Side-chain choices in a minibinder against a Marinicaulis monooxygenase

The target is an antibiotic biosynthesis monooxygenase from Marinicaulis, or possibly one domain of it.

Target sequence: MIVVSGRIVVKEGALKKLRPVMQAMLAASRAEPGCIEYHYGPDLSDPDAFLVLEKWESWETLEAHFEKPHLKAWRAALAGAGLVSRTMWAADERELKEV

The site is largely helical, rich in alanine and bordered by lysines. A 93-residue minibinder meets it with its first and third helices.

Starting binder: SESQERLEEIEELAFQIAFKLMILVTQPELDEEMVEEILSELEELEELYEEFMEEEEDELDEEEKEEVEYIGRMIKMLREILEEYIEEKRKQQ

Structure prediction before any mutation:
Amino acid sequence: MIVVSGRIVVKEGALKKLRPVMQAMLAASRAEPGCIEYHYGPDLSDPDAFLVLEKWESWETLEAHFEKPHLKAWRAALAGAGLVSRTMWAADERELKEV
Amino acid sequence: SESQERLEEIEELAFQIAFKLMILVTQPELDEEMVEEILSELEELEELYEEFMEEEEDELDEEEKEEVEYIGRMIKMLREILEEYIEEKRKQQ
């Protein structure tokens, strides 16, 4: 199982313009083959930042996600919002434990 | 200001088009009526942007210039995505 986590910061005040597109991106990504979970969450310490959590069945399903036209449309919207920073990591997790 | 209000209207339309484009590309089949709607709105957006640049560009401060550049890149990307998607889908039919 592949776990993706990240943090995205946009220009001041732009996040509310993104919100409908963010909701469409979540719905589209959750419908992809091999998507287990896909979440955006607010960063309570920074109103212009949001957190990303994704879970994918395999590297192959994550790589297929990178080619989807809705991801390309999402990147266009991020460009329009003024992307300040984007930090994203992915790891292959063999074992998950409830804590 | 009037320039800020025009820019906000352009931005709002751009994000609405991005939303509709995401809906279009996730549908099981190509929705030709939705394609026509998005193309019409994108043409309107491109015209509004060009008119704004011709009339207001010299009056923008540095922050406003940066916002205009972000939106300009977005508009170009939206057109490319839509055109590539339509071409690809019609080849599959």

All structures and effects on binding described here come from computation, not experiment. Each variant carries one binder mutation and is compared with the baseline, the best design so far.

1. The mutation p.Phe15Asn replaces a helix 1 ring that rests against target Lys17, Leu18, Ala77, Gly80 and Ala81. It would seem to leave predicted affinity far lower. No reliable binding arrangement emerges, probably because a small polar amide cannot cover this largely nonpolar patch. Phe15 stays.

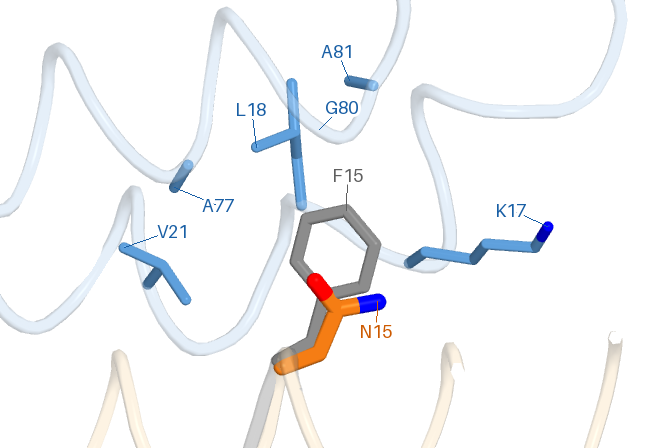
Close-up of p.Phe15Asn laid onto the baseline pose, with the old side chain gray, the new one orange, and target residues including Lys17, Leu18, Ala77 and Ala81 blue. Dashes in these pictures mark polar contacts in a single prediction; the text goes by what most predictions agree on, which may be fewer bonds.

2. Binder Val25, on helix 1, touches target Pro69 and His70. If the binder undergoes p.Val25Ser, the complex is predicted to form more readily. Serine keeps Pro69, while both it and binder Thr26 lose contact with His70. A smaller, unbranched side chain may relieve crowding here. This variant becomes the baseline.

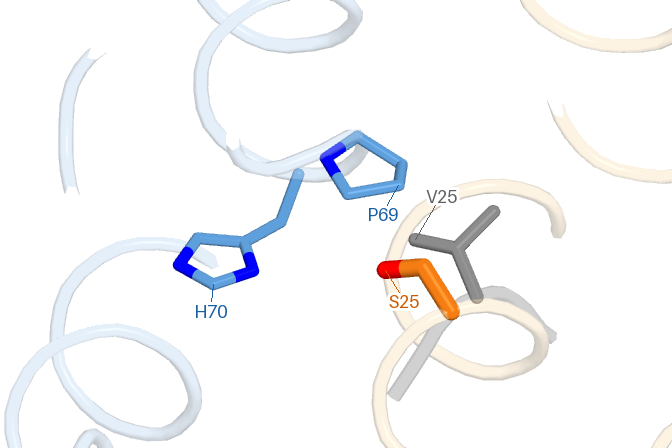
Close-up of p.Val25Ser with target Pro69 and His70.

3. The mutation p.Glu84Lys reverses a helix 3 charge that forms a salt bridge with target Lys72. In the model, it renders the binder much less sticky toward the target. The complex can no longer be placed with confidence, plausibly because attraction gives way to repulsion between lysines. Glu84 stays.

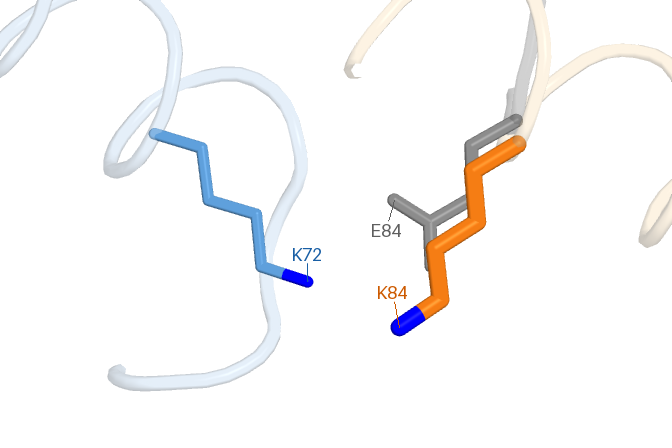
Close-up of p.Glu84Lys with target Lys72.

4. Binder Phe19, on helix 1, lies against target Pro20 and Ala24. It would seem that p.Phe19Leu leaves predicted affinity higher. Leucine keeps Pro20 and exchanges Ala24 for Val21, suggesting that a compact aliphatic group fits this helix face better than a ring. The mutation joins the baseline.

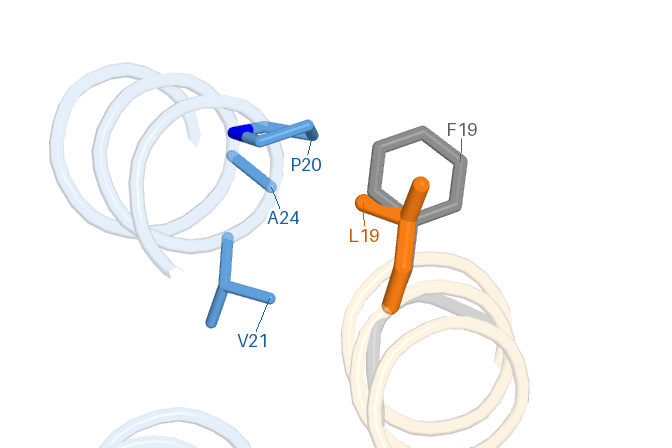
Close-up of p.Phe19Leu with target Pro20, Val21 and Ala24.

5. Binder Ser25 touches target Pro69. With p.Ser25Thr, the complex is expected to form far less readily. Thr25 and binder Thr26 both meet target His70, while binder Met22 loses it and helix 3 contacts shift. Threonine branches at its beta carbon, as valine does, so shape probably matters more than the hydroxyl. Ser25 stays.

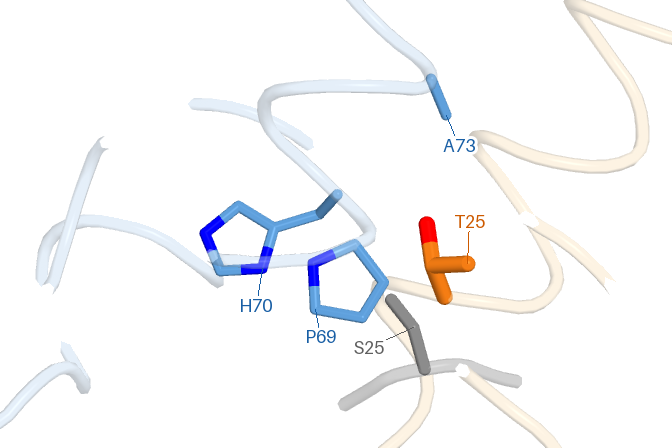
Close-up of p.Ser25Thr with target Pro69, His70 and Ala73.

6. The mutation p.Met22Arg alters a helix 1 residue nestled among target Val21, Ala24, Met25, His70, Ala73 and Trp74. It renders the modelled binder far less sticky. No dependable complex is found, likely because burying a charge in this mostly hydrophobic pocket is costly. Met22 stays.

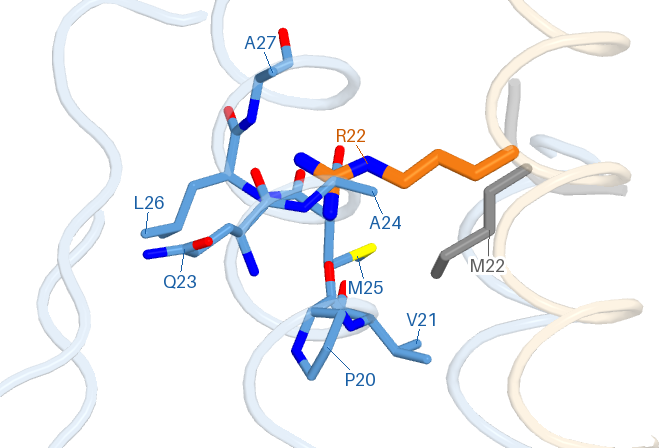
Close-up of p.Met22Arg laid onto the baseline pose, with target residues including Val21, Ala24 and Met25.

7. The mutation p.Met22Ser puts a short polar side chain in place of the same pocket-bound methionine. It appears to leave computed affinity far lower. The binding arrangement is again uncertain. Serine presumably leaves the pocket empty, so avoiding charge is not enough. The baseline stands.

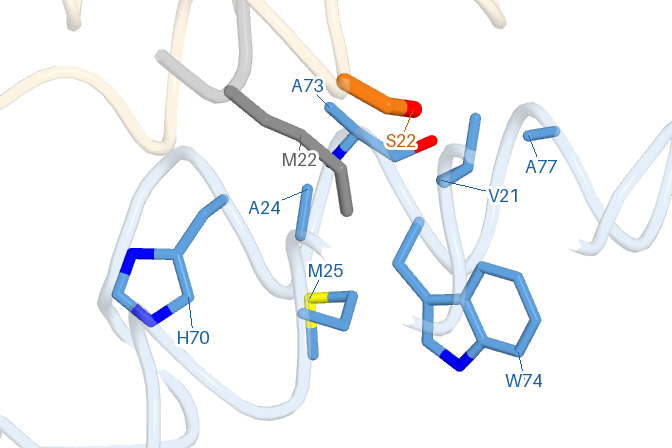
Close-up of p.Met22Ser with target residues including Val21, Met25, His70 and Trp74.

8. Binder Glu11, on helix 1, forms a salt bridge with target Lys17. If the binder undergoes p.Glu11Tyr, the complex is predicted to form much less readily. Tyrosine only grazes target Lys17 and Gly80, and binder Phe15 and Ile71 lose Gly80. The ring apparently offers little to replace the charge pair. Glu11 stays.

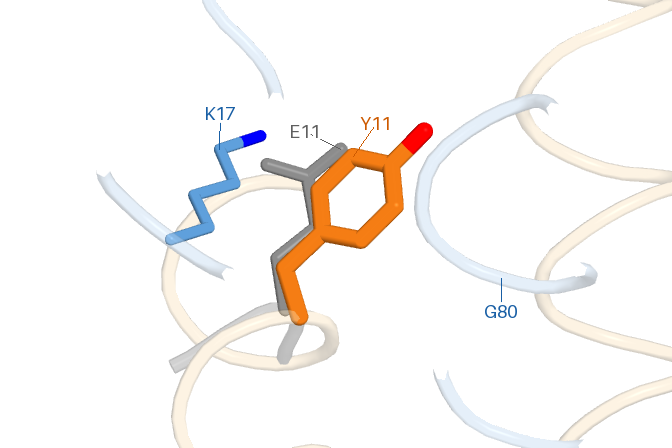
Close-up of p.Glu11Tyr with target Lys17 and Gly80.

9. The mutation p.Phe15Ile replaces the ring spanning target Lys17, Leu18, Ala77, Gly80 and Ala81. By prediction, it makes the binder less sticky. Isoleucine merely brushes target Lys17 and Val21, and binder Met22 loses target Trp74. Together with the asparagine result, this suggests a need for breadth as well as hydrophobicity. Phe15 stays.

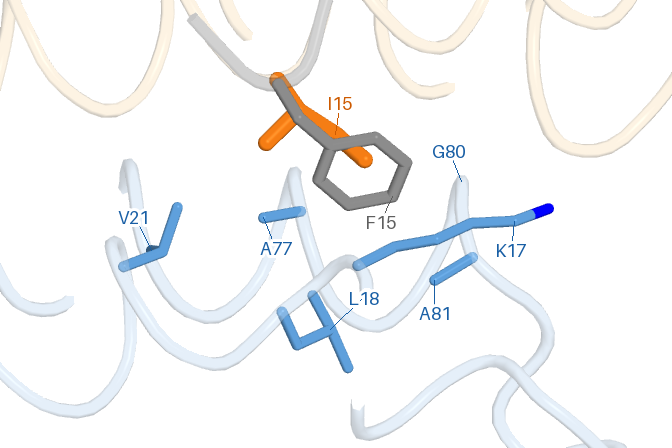
Close-up of p.Phe15Ile with target residues including Lys17, Val21, Ala77 and Ala81.

10. Binder Tyr70, on helix 3, contacts target Gly80 and the loop residues Lys11 and Gly82. It would seem that p.Tyr70Asn raises predicted affinity. Asparagine keeps only Gly80, while binder Phe15 loses Gly80 and binder Leu19 loses target Val21. These losses do not explain the gain. This variant becomes the baseline.

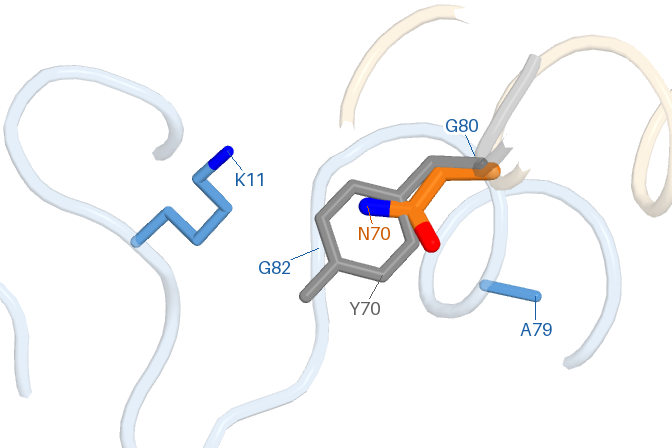
Close-up of p.Tyr70Asn with target Lys11, Ala79, Gly80 and Gly82.

11. Binder Ile81, on helix 3, leans on target Lys72. After p.Ile81Thr, the complex is expected to form about as readily. Threonine keeps Lys72 and adds target Pro69, so this peripheral position seems to tolerate some polarity. The baseline retains Ile81.

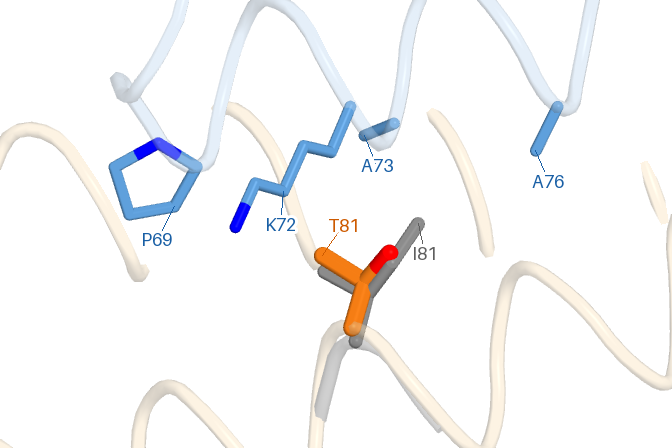
Close-up of p.Ile81Thr with target Pro69, Lys72, Ala73 and Ala76.

12. The mutation p.Met22Leu changes the residue in the target pocket around Met25 and Trp74. In the model, it leaves the binder about as sticky as before. Leucine keeps target Ala24, Met25, His70 and Ala73 but misses Val21 and Trp74. Unlike arginine or serine, it probably supplies suitable nonpolar bulk. Met22 stays.

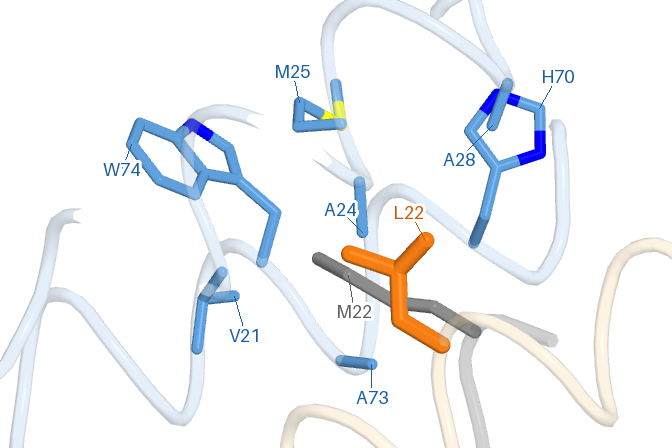
Close-up of p.Met22Leu with target residues including Ala24, Met25, His70 and Trp74.

13. Binder Met74, on helix 3, lies across target Ala76, Ala77 and Gly80. It would seem that p.Met74Val leaves computed affinity far lower. Valine touches target Ala79 instead. Binder Asn70 gains a hydrogen bond to that alanine's backbone, but the Glu11 salt bridge to target Lys17 disappears. Valine may be too short here, causing the binder to shift. Met74 stays.

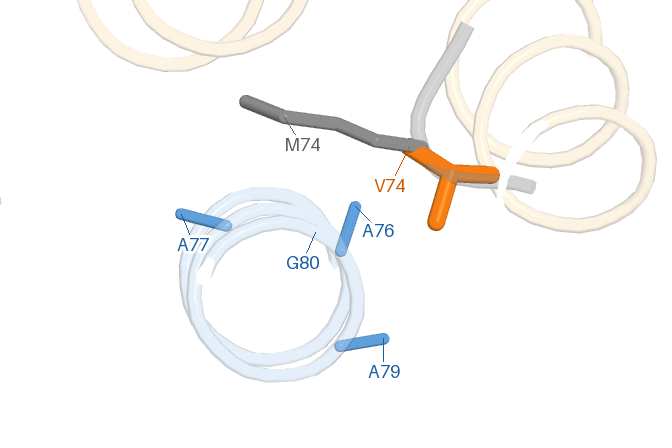
Close-up of p.Met74Val with target Ala76, Ala77, Ala79 and Gly80.

14. Binder Leu78, on helix 3, sits against target Ala76. If the binder undergoes p.Leu78Ile, the complex is predicted to form about as readily. Isoleucine meets Ala76 only lightly, while binder Phe15 and Leu19 regain target Gly80 and Val21, respectively. Its matching size probably makes it acceptable. Leu78 stays.

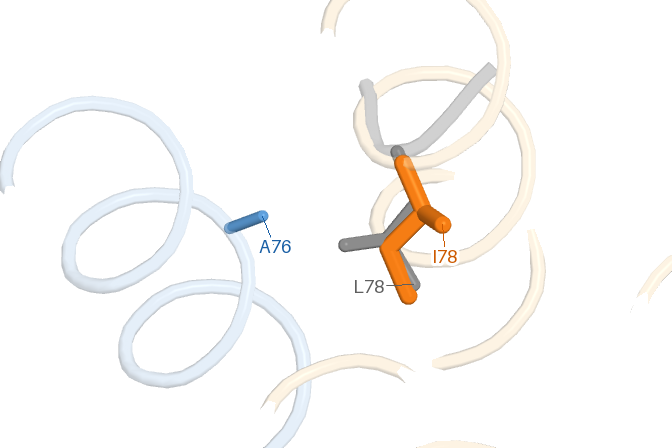
Close-up of p.Leu78Ile with target Ala76.

15. The mutation p.Ala18Met enlarges a helix 1 residue that just reaches target Ala73 and Ala77. It renders the modelled binder much less sticky. Methionine presses on both alanines and on Ala76, but binder Phe15, Ile71 and Met74 lose target Ala81, Gly80 and Ala77, respectively. The added bulk may act as a wedge. Ala18 stays.

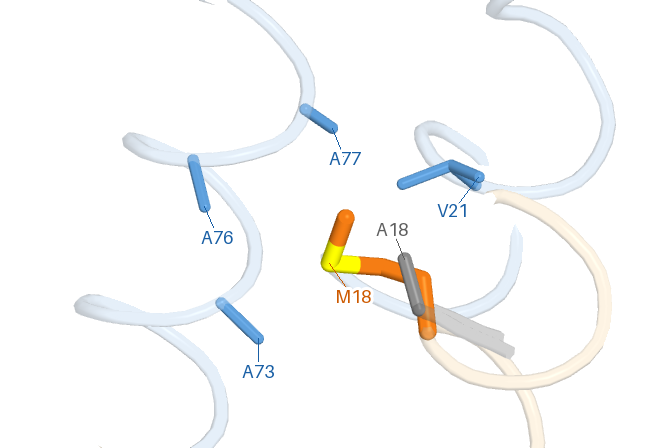
Close-up of p.Ala18Met with target Val21, Ala73, Ala76 and Ala77.

16. The mutation p.Leu78Tyr replaces the leucine resting on target Ala76. It appears to leave predicted affinity far lower. Tyrosine reaches target Ala73 as well, and binder Ser25 gains a hydrogen bond to target His70. However, binder Asn70 and Ile71 lose target Gly80, and binder Met74 loses Ala77. The larger ring may lever that part of helix 3 away. The baseline stands.

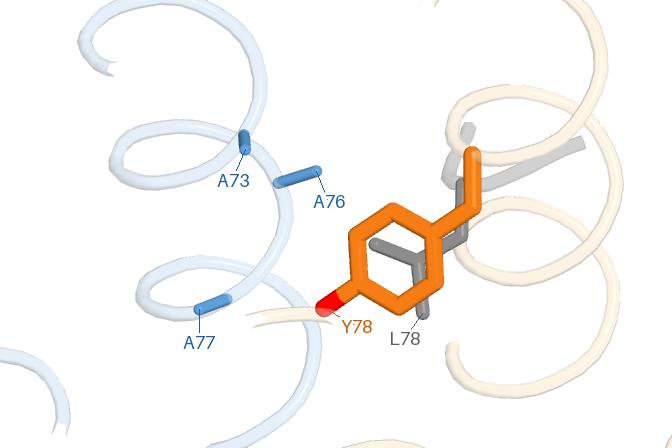
Close-up of p.Leu78Tyr with target Ala73, Ala76 and Ala77.

17. Binder Glu66, on helix 3, makes only glancing contact with target Lys11 in the baseline. With p.Glu66Lys, the complex is expected to form about as readily. The new lysine has no persistent target contact, so it probably points into solvent, where its charge matters little. Glu66 stays.

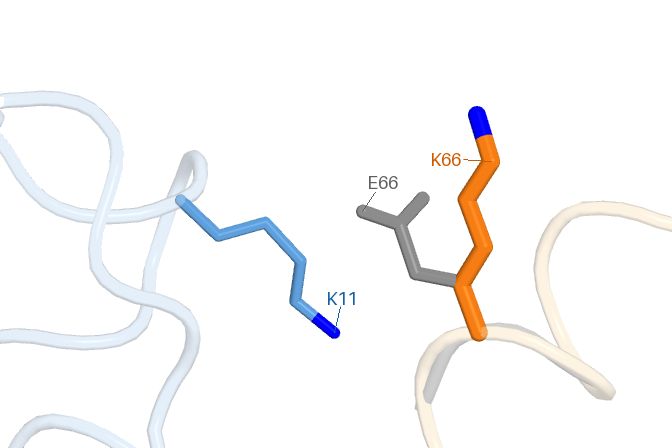
Close-up of p.Glu66Lys with target Lys11.

The best design overall is p.Phe19Leu + p.Val25Ser + p.Tyr70Asn. Its interface is modelled with confidence, and its predicted binding is far better than that of the starting binder.

Final binder: SESQERLEEIEELAFQIALKLMILSTQPELDEEMVEEILSELEELEELYEEFMEEEEDELDEEEKEEVENIGRMIKMLREILEEYIEEKRKQQ

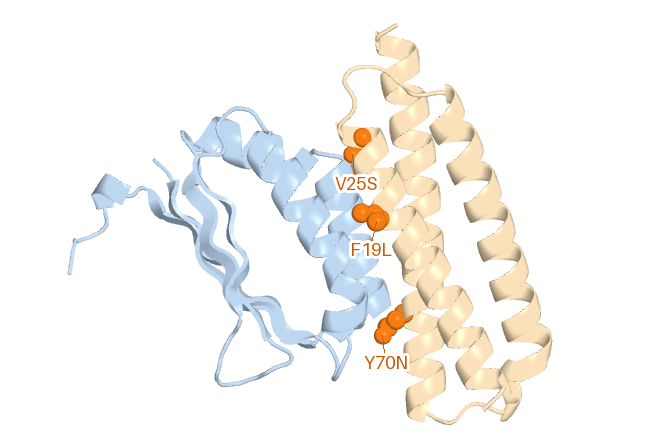
The whole final complex, with the target pale blue, the binder pale orange, and binder side chains Leu19, Ser25 and Asn70 as orange spheres.

The predictions favor a nonpolar core with a broad ring at binder position 15, methionine or leucine at 22, and the long, flexible methionine at 74. They also favor acidic residues on either side, with binder Glu11 and Glu84 pairing with target Lys17 and Lys72. Elsewhere, smaller side chains are preferred: leucine over phenylalanine at 19, unbranched serine at 25, and asparagine over tyrosine at 70. Lysine at 66, isoleucine at 78 and threonine at 81 are each tolerated.

The changes predicted to weaken binding, and so to be avoided, are polar or charged residues at 15 and 22, shorter branched residues at 15 and 74, beta branching at 25, and replacement of Glu11 or Glu84 with nonacidic residues. Added bulk at 18 or 78 is also disfavored, probably because new contacts on this alanine-rich surface come at the expense of their neighbors.